User: The target is the PDZ domain of human Disks large homolog 1: KVVLHRGSTGLGFNIVGGEDGEGIFISFILAGGPADLSGELRKGDRIISVNSVDLRAASHEQAAAALKNAGQAVTIVAQYR

The starting antibody Fv, numbered sequentially along each chain, is: VH: EVQLVESGGGLVQPGGSLRLSCAASGFTISIKGMNWVRQAPGKGLEWVSWITTIGDSAYYADSVKGRFTISRDNAKNSLSLQMNSLRDEDTAVYYCARNEFLGFNDVMDVWGQGTTVTVSS VL: DIQMTQSPSSVSASVGDRVTITCRASQGIDDDLAWYQQKPGKAPKFLIYAASSRASGVPSRFSGSGSGTDFTLTISSLQPEDFATYYCLQNKSVPFTFGGGTKVEIK

Co-folded model of the target and the binder:
């Protein structure tokens, strides 16, 4: 579990997945962004939830919307690996 | 079956504008990171721009920042590059390329054949 | 920005030779390095990802190694169809940057 604070450049990561319910995964972490500075998130981590919205079987669109609408303090539950 | 086809290249004067398009088939463009890469005549490859999958964030090489805009049209399954304030050094073949996540790396696995932009008075 | 220094800029070699190409990153990029092959008039072809993993369909004579800042692409036994220019690309940090390229010429 990690809380990120959205800066002027967003949360500082990108995602892939959500085609067949396989999960949502971090694909890139922007150097110097909130995700990088947290030290808690890595490429390949699976996103389980965003502000208690379950993303385990989410489509890409659902995950992108959840991240976009999450506000300035965003609680992310991710699974390492 | 995955294909990328660029179009919109041509001859343009310095200071002019041009819009490149890249038609994607065999995959849904909105769920993949997409890039433009260029190559000036006789020169190496230069990454130009990348558009992400969340909120369509975009990144640019310093050489084009403020002048070029990458965008995508999900309804047309296409990528665009709007090029303004063109300069002689922008003369190049422009490739679009798709990212695929392999081995915990985003890599440009599929490339188009390129479209040529010539900036000349 | 991360600078990628690729060497040599060109090499002439005979069929059957072992050819080694190097890339050095100006700062650590873990294994976030890819290699591409480009023949004249063609788009680049994806060869290696994650520094050492071959893309689908790439012959086993191509191998990549390295991590951190120093990377190599090796062609163990050069074939006539390997005449091309090779590029490394770091995809750790934006702006993504290519090496300057290595032109492999057959003697």
């Amino acid at each position: 579990k990690v809380v990120l604070h959205r800066g002027s450049t967003g949360l500082g990561f990108n995602i892939v997945g959500g085609e067949d319910g396989e999960g949502i995964f971090i694909s890139f972490i922007l150097a110097g962004g909130p995700a990088d500075l947290s030290g808690e998130l890595r490429k390949g981590d699976r996103i389980i939830s965003v502000n208690s919205v379950d993303l385990r079987a989410a489509s890409h669109e659902q995950a992108a919307a959840a991240l976009k609408n999450a506000g300035q303090a965003v609680t992310i539950v991710a699974q390492y690996r | 079956e995955v294909q990328l086809v660029e179009s919109g290249g041509g001859l343009v004067q310095p200071g002019g504008s041009l819009r490149l398009s890249c038609a994607a088939s065999g995959f849904t463009i909105s769920i993949k990171g997409m890039n433009w890469v260029r190559q000036a005549p006789g020169k190496g490859l230069e990454w130009v721009s990348w558009i992400t999958t969340i909120g369509d964030s975009a990144y640019y090489a310093d050489s084009v920042k403020g002048r070029f805009t990458i965008s995508r049209d999900n309804a047309k399954n296409s990528l665009s590059l709007q090029m303004n304030s063109l300069r002689d050094e922008d003369t190049a073949v422009y490739y679009c390329a798709r990212n695929e996540f392999l081995g915990f790396n985003d890599v440009m696995d599929v490339w188009g054949q390129g479209t040529t932009v010539t900036v000349s008075s | 920005d991360i600078q990628m220094t690729q060497s040599p800029s060109s090499v002439s070699a005979s069929v059957g030779d072992r050819v080694t190409i190097t890339c050095r990153a100006s700062q650590g990029i873990d294994d976030d390095l890819a290699w591409y092959q480009q023949k004249p008039g063609k788009a680049p072809k994806f060869l290696i990802y994650a520094a050492s993993s071959r893309a689908s369909g790439v012959p086993s004579r191509f191998s990549g190694s390295g991590s951190g800042t120093d990377f190599t692409l090796t062609i163990s036994s050069l074939q006539p169809e390997d005449f091309a220019t090779y590029y490394c690309l770091q995809n750790k940090s934006v702006p993504f940057t290519f090496g300057g390229g290595t032109k492999v010429e057959i003697k």

Advisor: None of these binders has been made or assayed; all structures and outcomes are predictions.

User: On the heavy chain, H:T52 touches target N14, and H:I54 touches target F13, N14, I15 and L67. On the light chain, L:F96 rests against target F28. Does H:T52V/H:I54L/L:F96P improve recognition?

Advisor: No, predicted recognition worsens, and no reliable binding arrangement emerges. Proline removes an aromatic partner for F28, but no single replacement can be blamed.

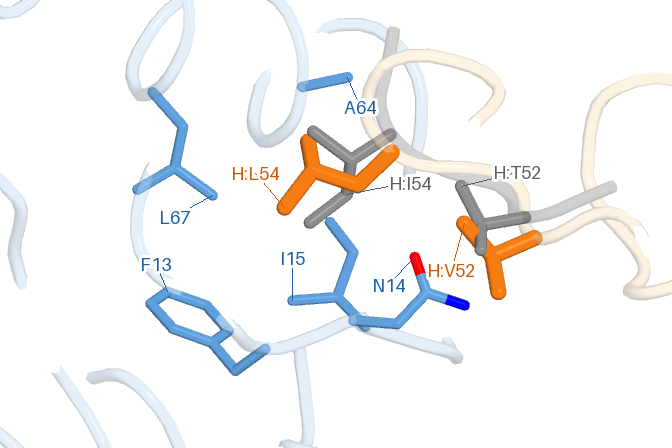
H:I54L and H:T52V near F13, N14, I15 and L67, with old side chains gray, new ones orange and target residues blue. Throughout, dashed lines are the polar contacts of just the one model drawn; the description keeps to bonds found in a majority of the models.

User: Keeping prefixes for binder residues only, H:I31 lies against E19 and H60. Does H:I31N cost any binding?

Advisor: Yes, predicted binding drops. Asparagine only grazes those residues, suggesting that a short polar side chain cannot replace isoleucine's packing.

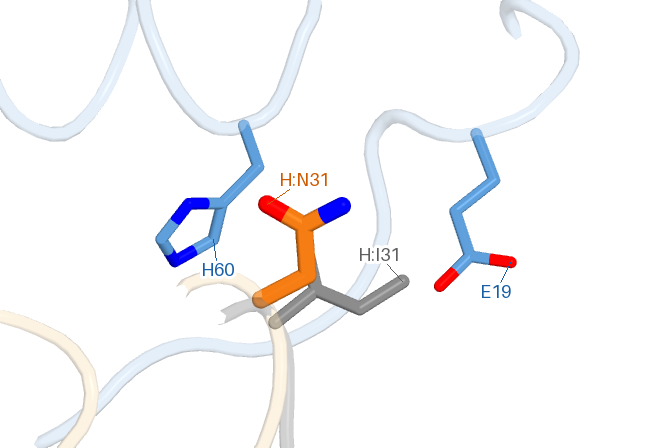
H:I31N beside target E19 and H60.

User: H:F104 touches G44, and its backbone hydrogen-bonds to K43. Does H:F104R gain or lose affinity?

Advisor: It gains predicted affinity and becomes the running best. Arginine hydrogen-bonds to the backbones of K43 and R81 and lies against G44 and Y80. Its reach and hydrogen-bond donors probably outweigh repulsion from nearby R42.

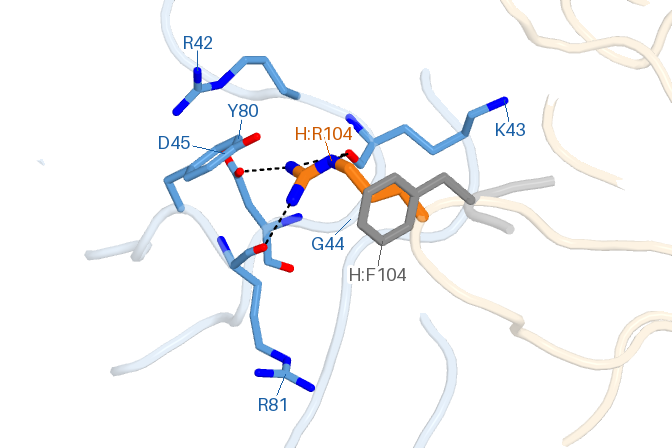
H:F104R among target R42, K43, G44, Y80 and R81.

User: H:I31 contacts E19 and H60, H:I54 now contacts N14, I15 and A64, and H:R104 bonds to K43 and R81. Is binding preserved in H:I31T/H:I54F/H:R104L?

Advisor: No, it is predicted to fall. Phenylalanine reaches F13, I15 and L67, but threonine loses E19, and leucine loses G44, Y80 and R81. These losses may contribute, leaving phenylalanine's own effect unclear.

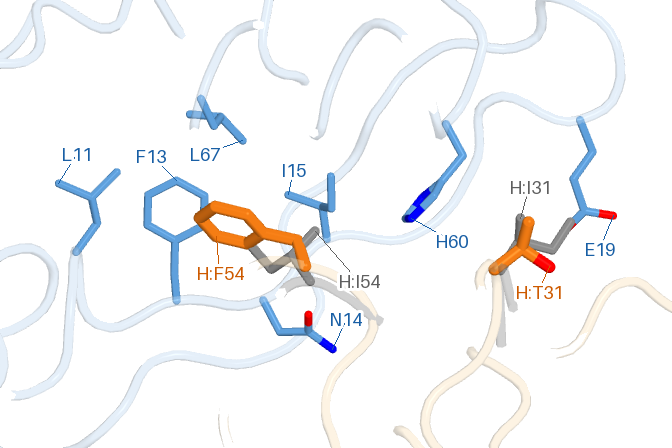
H:I54F and H:I31T with target F13, I15, E19, H60 and L67.

User: H:T52 touches N14, H:F101 covers V16, F25 and S27, and L:N91 skims F28 and K43. Quick check on H:T52I/H:F101T/L:N91I: gain, loss, or wash?

Advisor: A large predicted loss. H:I52 still touches N14 and L:I91 skims F28, but H:T101 keeps only V16, and H:T53 loses backbone-mediated bonds to N14 and I15. Both reduced aromatic coverage and disturbed hydrogen bonding could matter.

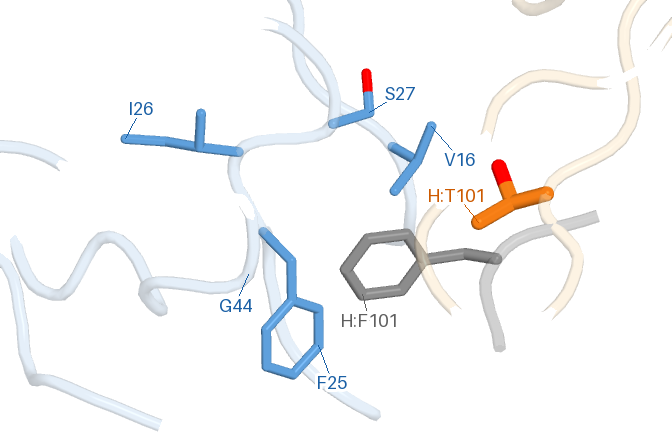
H:F101T beside target V16, F25 and S27.

User: H:I31 meets E19 and H60, H:T52 meets N14, and H:R104 links K43 and R81. Does H:I31T/H:T52I/H:R104N improve recognition?

Advisor: No, modelled recognition worsens. The new residues retain only H60, N14 and K43, respectively. Neighboring H:T53 and H:I54 each lose a hydrogen bond, so the damage may be spread across several sites.

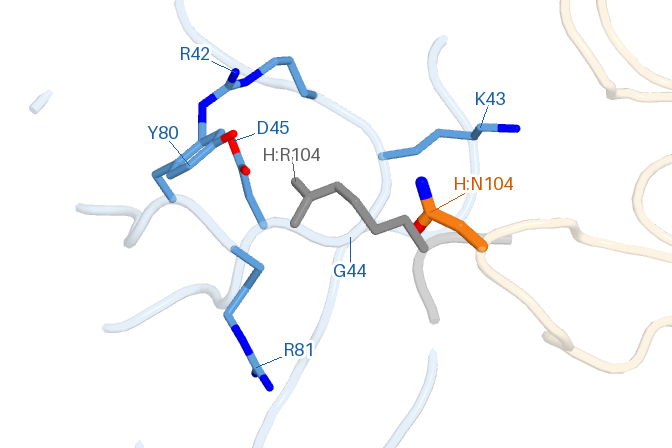
H:R104N near target K43, Y80 and R81.

User: H:T52 sits against N14. Does H:T52D alone cost anything?

Advisor: Yes, computed binding weakens. Aspartate still touches N14, but the backbones of H:T53 and H:I54 lose their bonds to it. Threonine may help position this loop against the target strand.

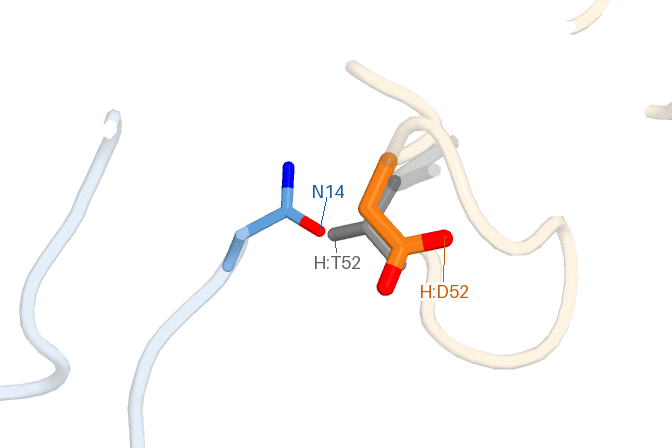
H:T52D beside target N14.

User: H:R104 bonds to the K43 and R81 backbones, close to positively charged R42. Does H:R104E gain or lose affinity against the running best?

Advisor: It loses predicted affinity despite forming a salt bridge with R81. The Y80 contact and arginine's bonds to the target backbone disappear, as does the bond from H:N105 to K43. Those interactions seem to matter more than complementing nearby positive charges.

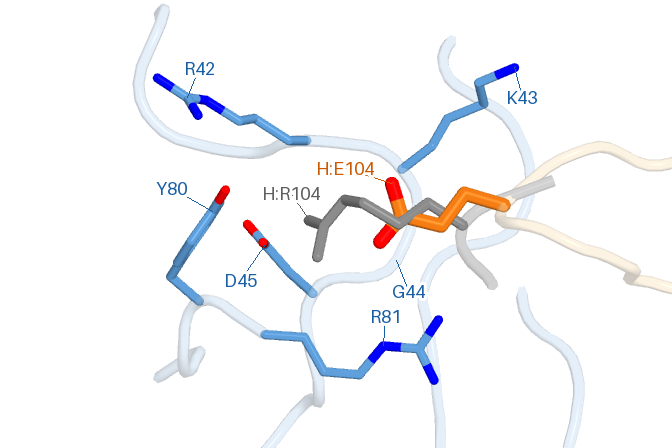
H:R104E among target R42, K43, G44 and R81.

User: H:I31 touches E19 and H60, H:T52 touches N14, and H:R104 rests on G44 and Y80. Is binding preserved in H:I31T/H:T52I/H:R104L?

Advisor: No, predicted binding is reduced, and the antibody shifts on the target. H:T31 meets E61, H:I52 keeps N14, and H:L104 meets F25 and G44. H:T53 loses its bonds to N14 and I15, which the new packing apparently cannot offset.

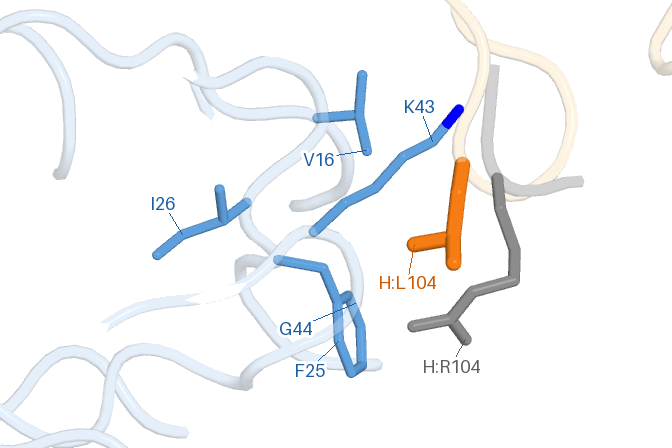
H:R104L near target F25 and G44, with the old binder overlaid on the new pose.

User: H:T52 contacts N14. Is H:T52H a gain, loss, or wash?

Advisor: A predicted loss. Histidine adds a hydrogen bond to N14, but H:I54 loses its backbone bond there. As with aspartate, the cost may come from disturbing the neighbors.

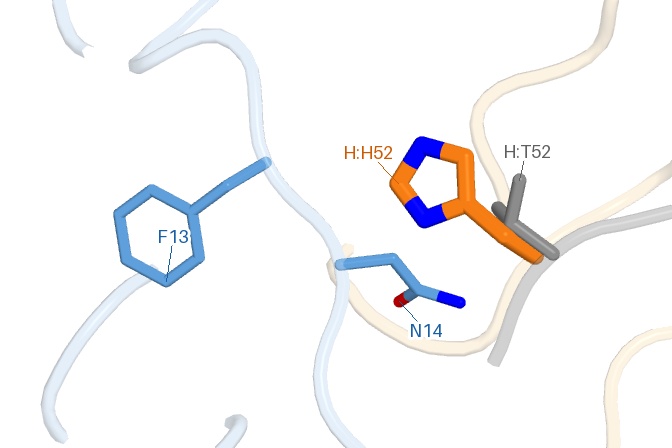
H:T52H beside target F13 and N14.

User: H:I31 meets E19 and H60, H:W50 rests on F28, and L:V94 brushes F28 and L30. Does H:I31R/H:W50F/L:V94W improve recognition?

Advisor: No, predicted recognition is far worse. This design yields no dependable placement, so contacts cannot explain the result.

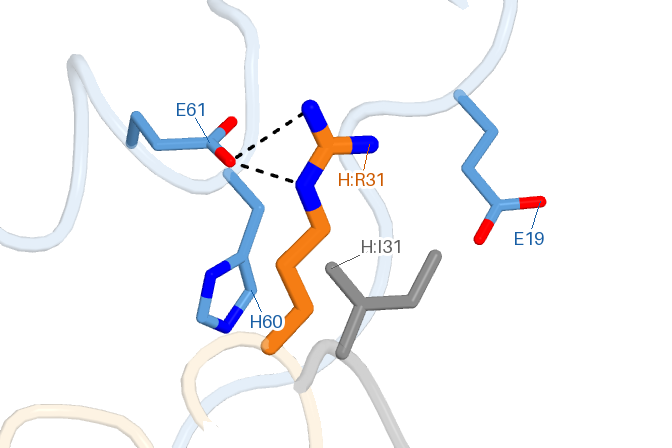
H:I31R with target E19, H60 and E61.

User: H:R104 engages K43, G44, Y80 and R81. Does H:R104L by itself cost any binding?

Advisor: Probably, though the predicted loss is uncertain. Leucine has only a bond from its backbone to K43, consistent with a need for arginine's long, hydrogen-bonding side chain.

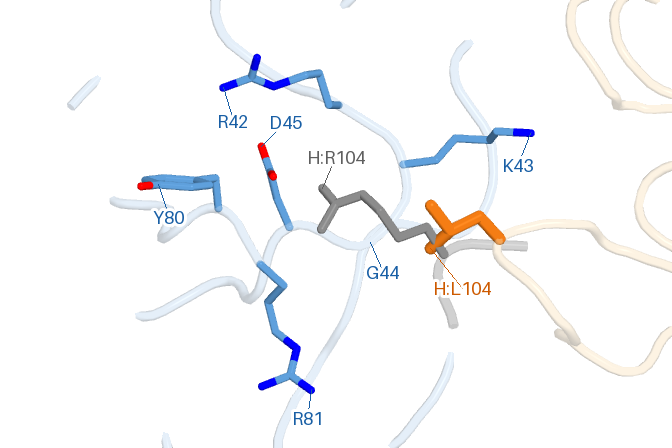
H:R104L near target K43, G44, Y80 and R81.

User: H:K32 forms a salt bridge with E19. Does H:K32R gain or lose affinity?

Advisor: Neither; predicted affinity is about the same. Arginine makes the same bridge, so either positive residue seems adequate. The running best keeps lysine.

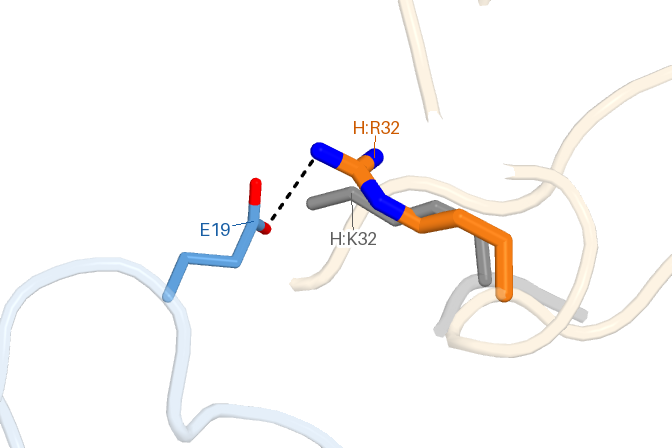
H:K32R beside target E19.

User: H:I54 nestles against N14, I15 and A64. Is binding preserved in H:I54N?

Advisor: No, it is expected to weaken. Asparagine touches N14 and bonds to the I15 backbone, but loses A64, while H:T53 loses its bonds to N14. This largely nonpolar pocket likely prefers a hydrophobic occupant.

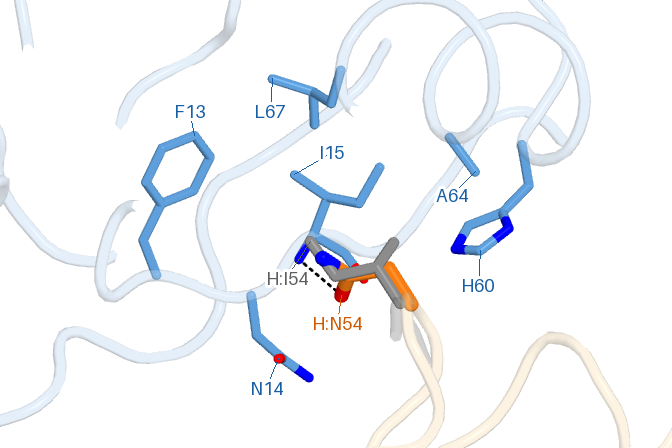
H:I54N among target N14, I15, A64 and L67.

User: H:I31 lies against E19 and H60. H:I31R alone: gain, loss, or wash?

Advisor: A slight predicted gain, and it is carried forward. Arginine keeps both contacts and adds a salt bridge with E61, the likely benefit. This suggests that the earlier loss with H:I31R/H:W50F/L:V94W involves one or both of the other replacements.

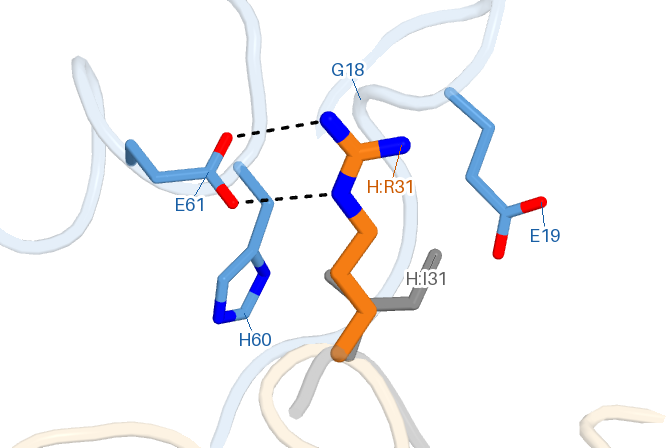
H:I31R beside target E19, H60 and E61.

User: H:I54 now touches N14, I15 and L67, H:N105 bonds to K43, and H:D106 grazes V16 and S27. Does H:I54L/H:N105R/H:D106E improve recognition?

Advisor: Yes, predicted recognition improves, and this design becomes the running best. H:L54 adds F13 and A64, while H:E106 hydrogen-bonds to N14 and S27 and lies against V16. H:R105 makes little contact. Fuller pocket filling and glutamate's longer reach are plausible reasons, though neither is isolated.

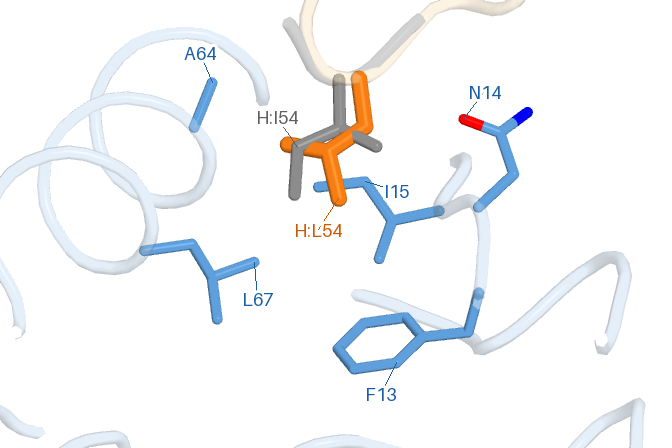
H:I54L among target F13, N14, I15, A64 and L67.

User: H:K32 now only brushes E19, H:T53 bonds to N14, I15 and H60, and H:R105 skims S27 and K43. Does H:K32R/H:T53S/H:R105H cost anything?

Advisor: No cost; predicted binding holds, and the running best is unchanged. H:R32 forms a salt bridge with E19, and H:H105 hardly reaches K43. Serine keeps threonine's hydrogen bonds, suggesting that the hydroxyl matters more than the methyl.

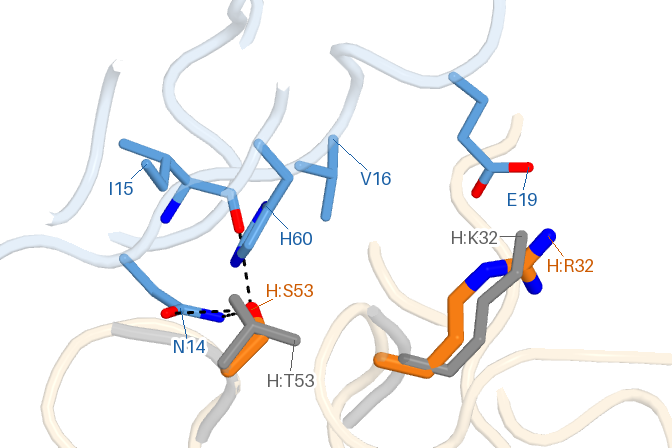
H:T53S and H:K32R with target N14, I15, E19 and H60.

User: H:T53 hydrogen-bonds to N14, H60 and the I15 backbone. Does H:T53Y gain or lose affinity?

Advisor: It loses predicted affinity. Tyrosine touches I15 and V16 and bonds to H60 and the G17 backbone, but gives up the N14 and I15 bonds. H:L54 also loses F13 and N14, so the ring probably crowds the loop out of position.

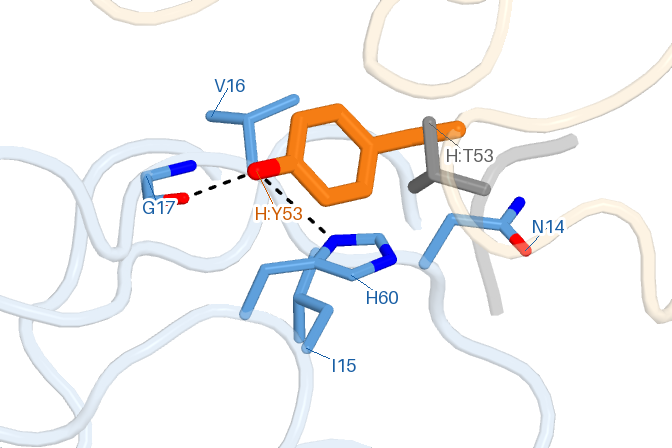
H:T53Y among target N14, I15, V16, G17 and H60.

User: Which design is best overall?

Advisor: The best is H:I31R/H:I54L/H:F104R/H:N105R/H:D106E: VH: EVQLVESGGGLVQPGGSLRLSCAASGFTISRKGMNWVRQAPGKGLEWVSWITTLGDSAYYADSVKGRFTISRDNAKNSLSLQMNSLRDEDTAVYYCARNEFLGRREVMDVWGQGTTVTVSS VL: DIQMTQSPSSVSASVGDRVTITCRASQGIDDDLAWYQQKPGKAPKFLIYAASSRASGVPSRFSGSGSGTDFTLTISSLQPEDFATYYCLQNKSVPFTFGGGTKVEIK

It is predicted to bind far better than the start, with moderate confidence in the modelled interface.

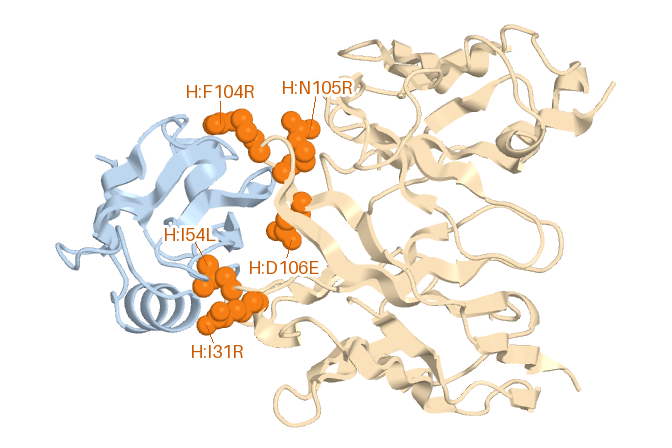
The final complex, with the target pale blue, the binder pale orange and side chains that differ from the start as orange spheres.

User: What does this target want from a binder?

Advisor: The predictions favor a loop seated against N14 and I15, with threonine at H:52, a small hydroxyl side chain at H:53, and an aliphatic residue such as leucine at H:54 filling the pocket by F13, A64 and L67. They favor arginine at H:104, which reaches the K43 and R81 backbones and, in the final design, forms a salt bridge with D45. Arginine at H:31 adds a little, probably through E61. Glutamate at H:106 and aromatics at H:101, H:50 and L:96 look useful, though that evidence comes from combined replacements. H:32 and H:105 appear more tolerant.

The predictions argue against asparagine at H:31 or H:54, a bulky ring at H:53, glutamate at H:104, and new contacts gained at the expense of the hydrogen bonds to N14 and I15.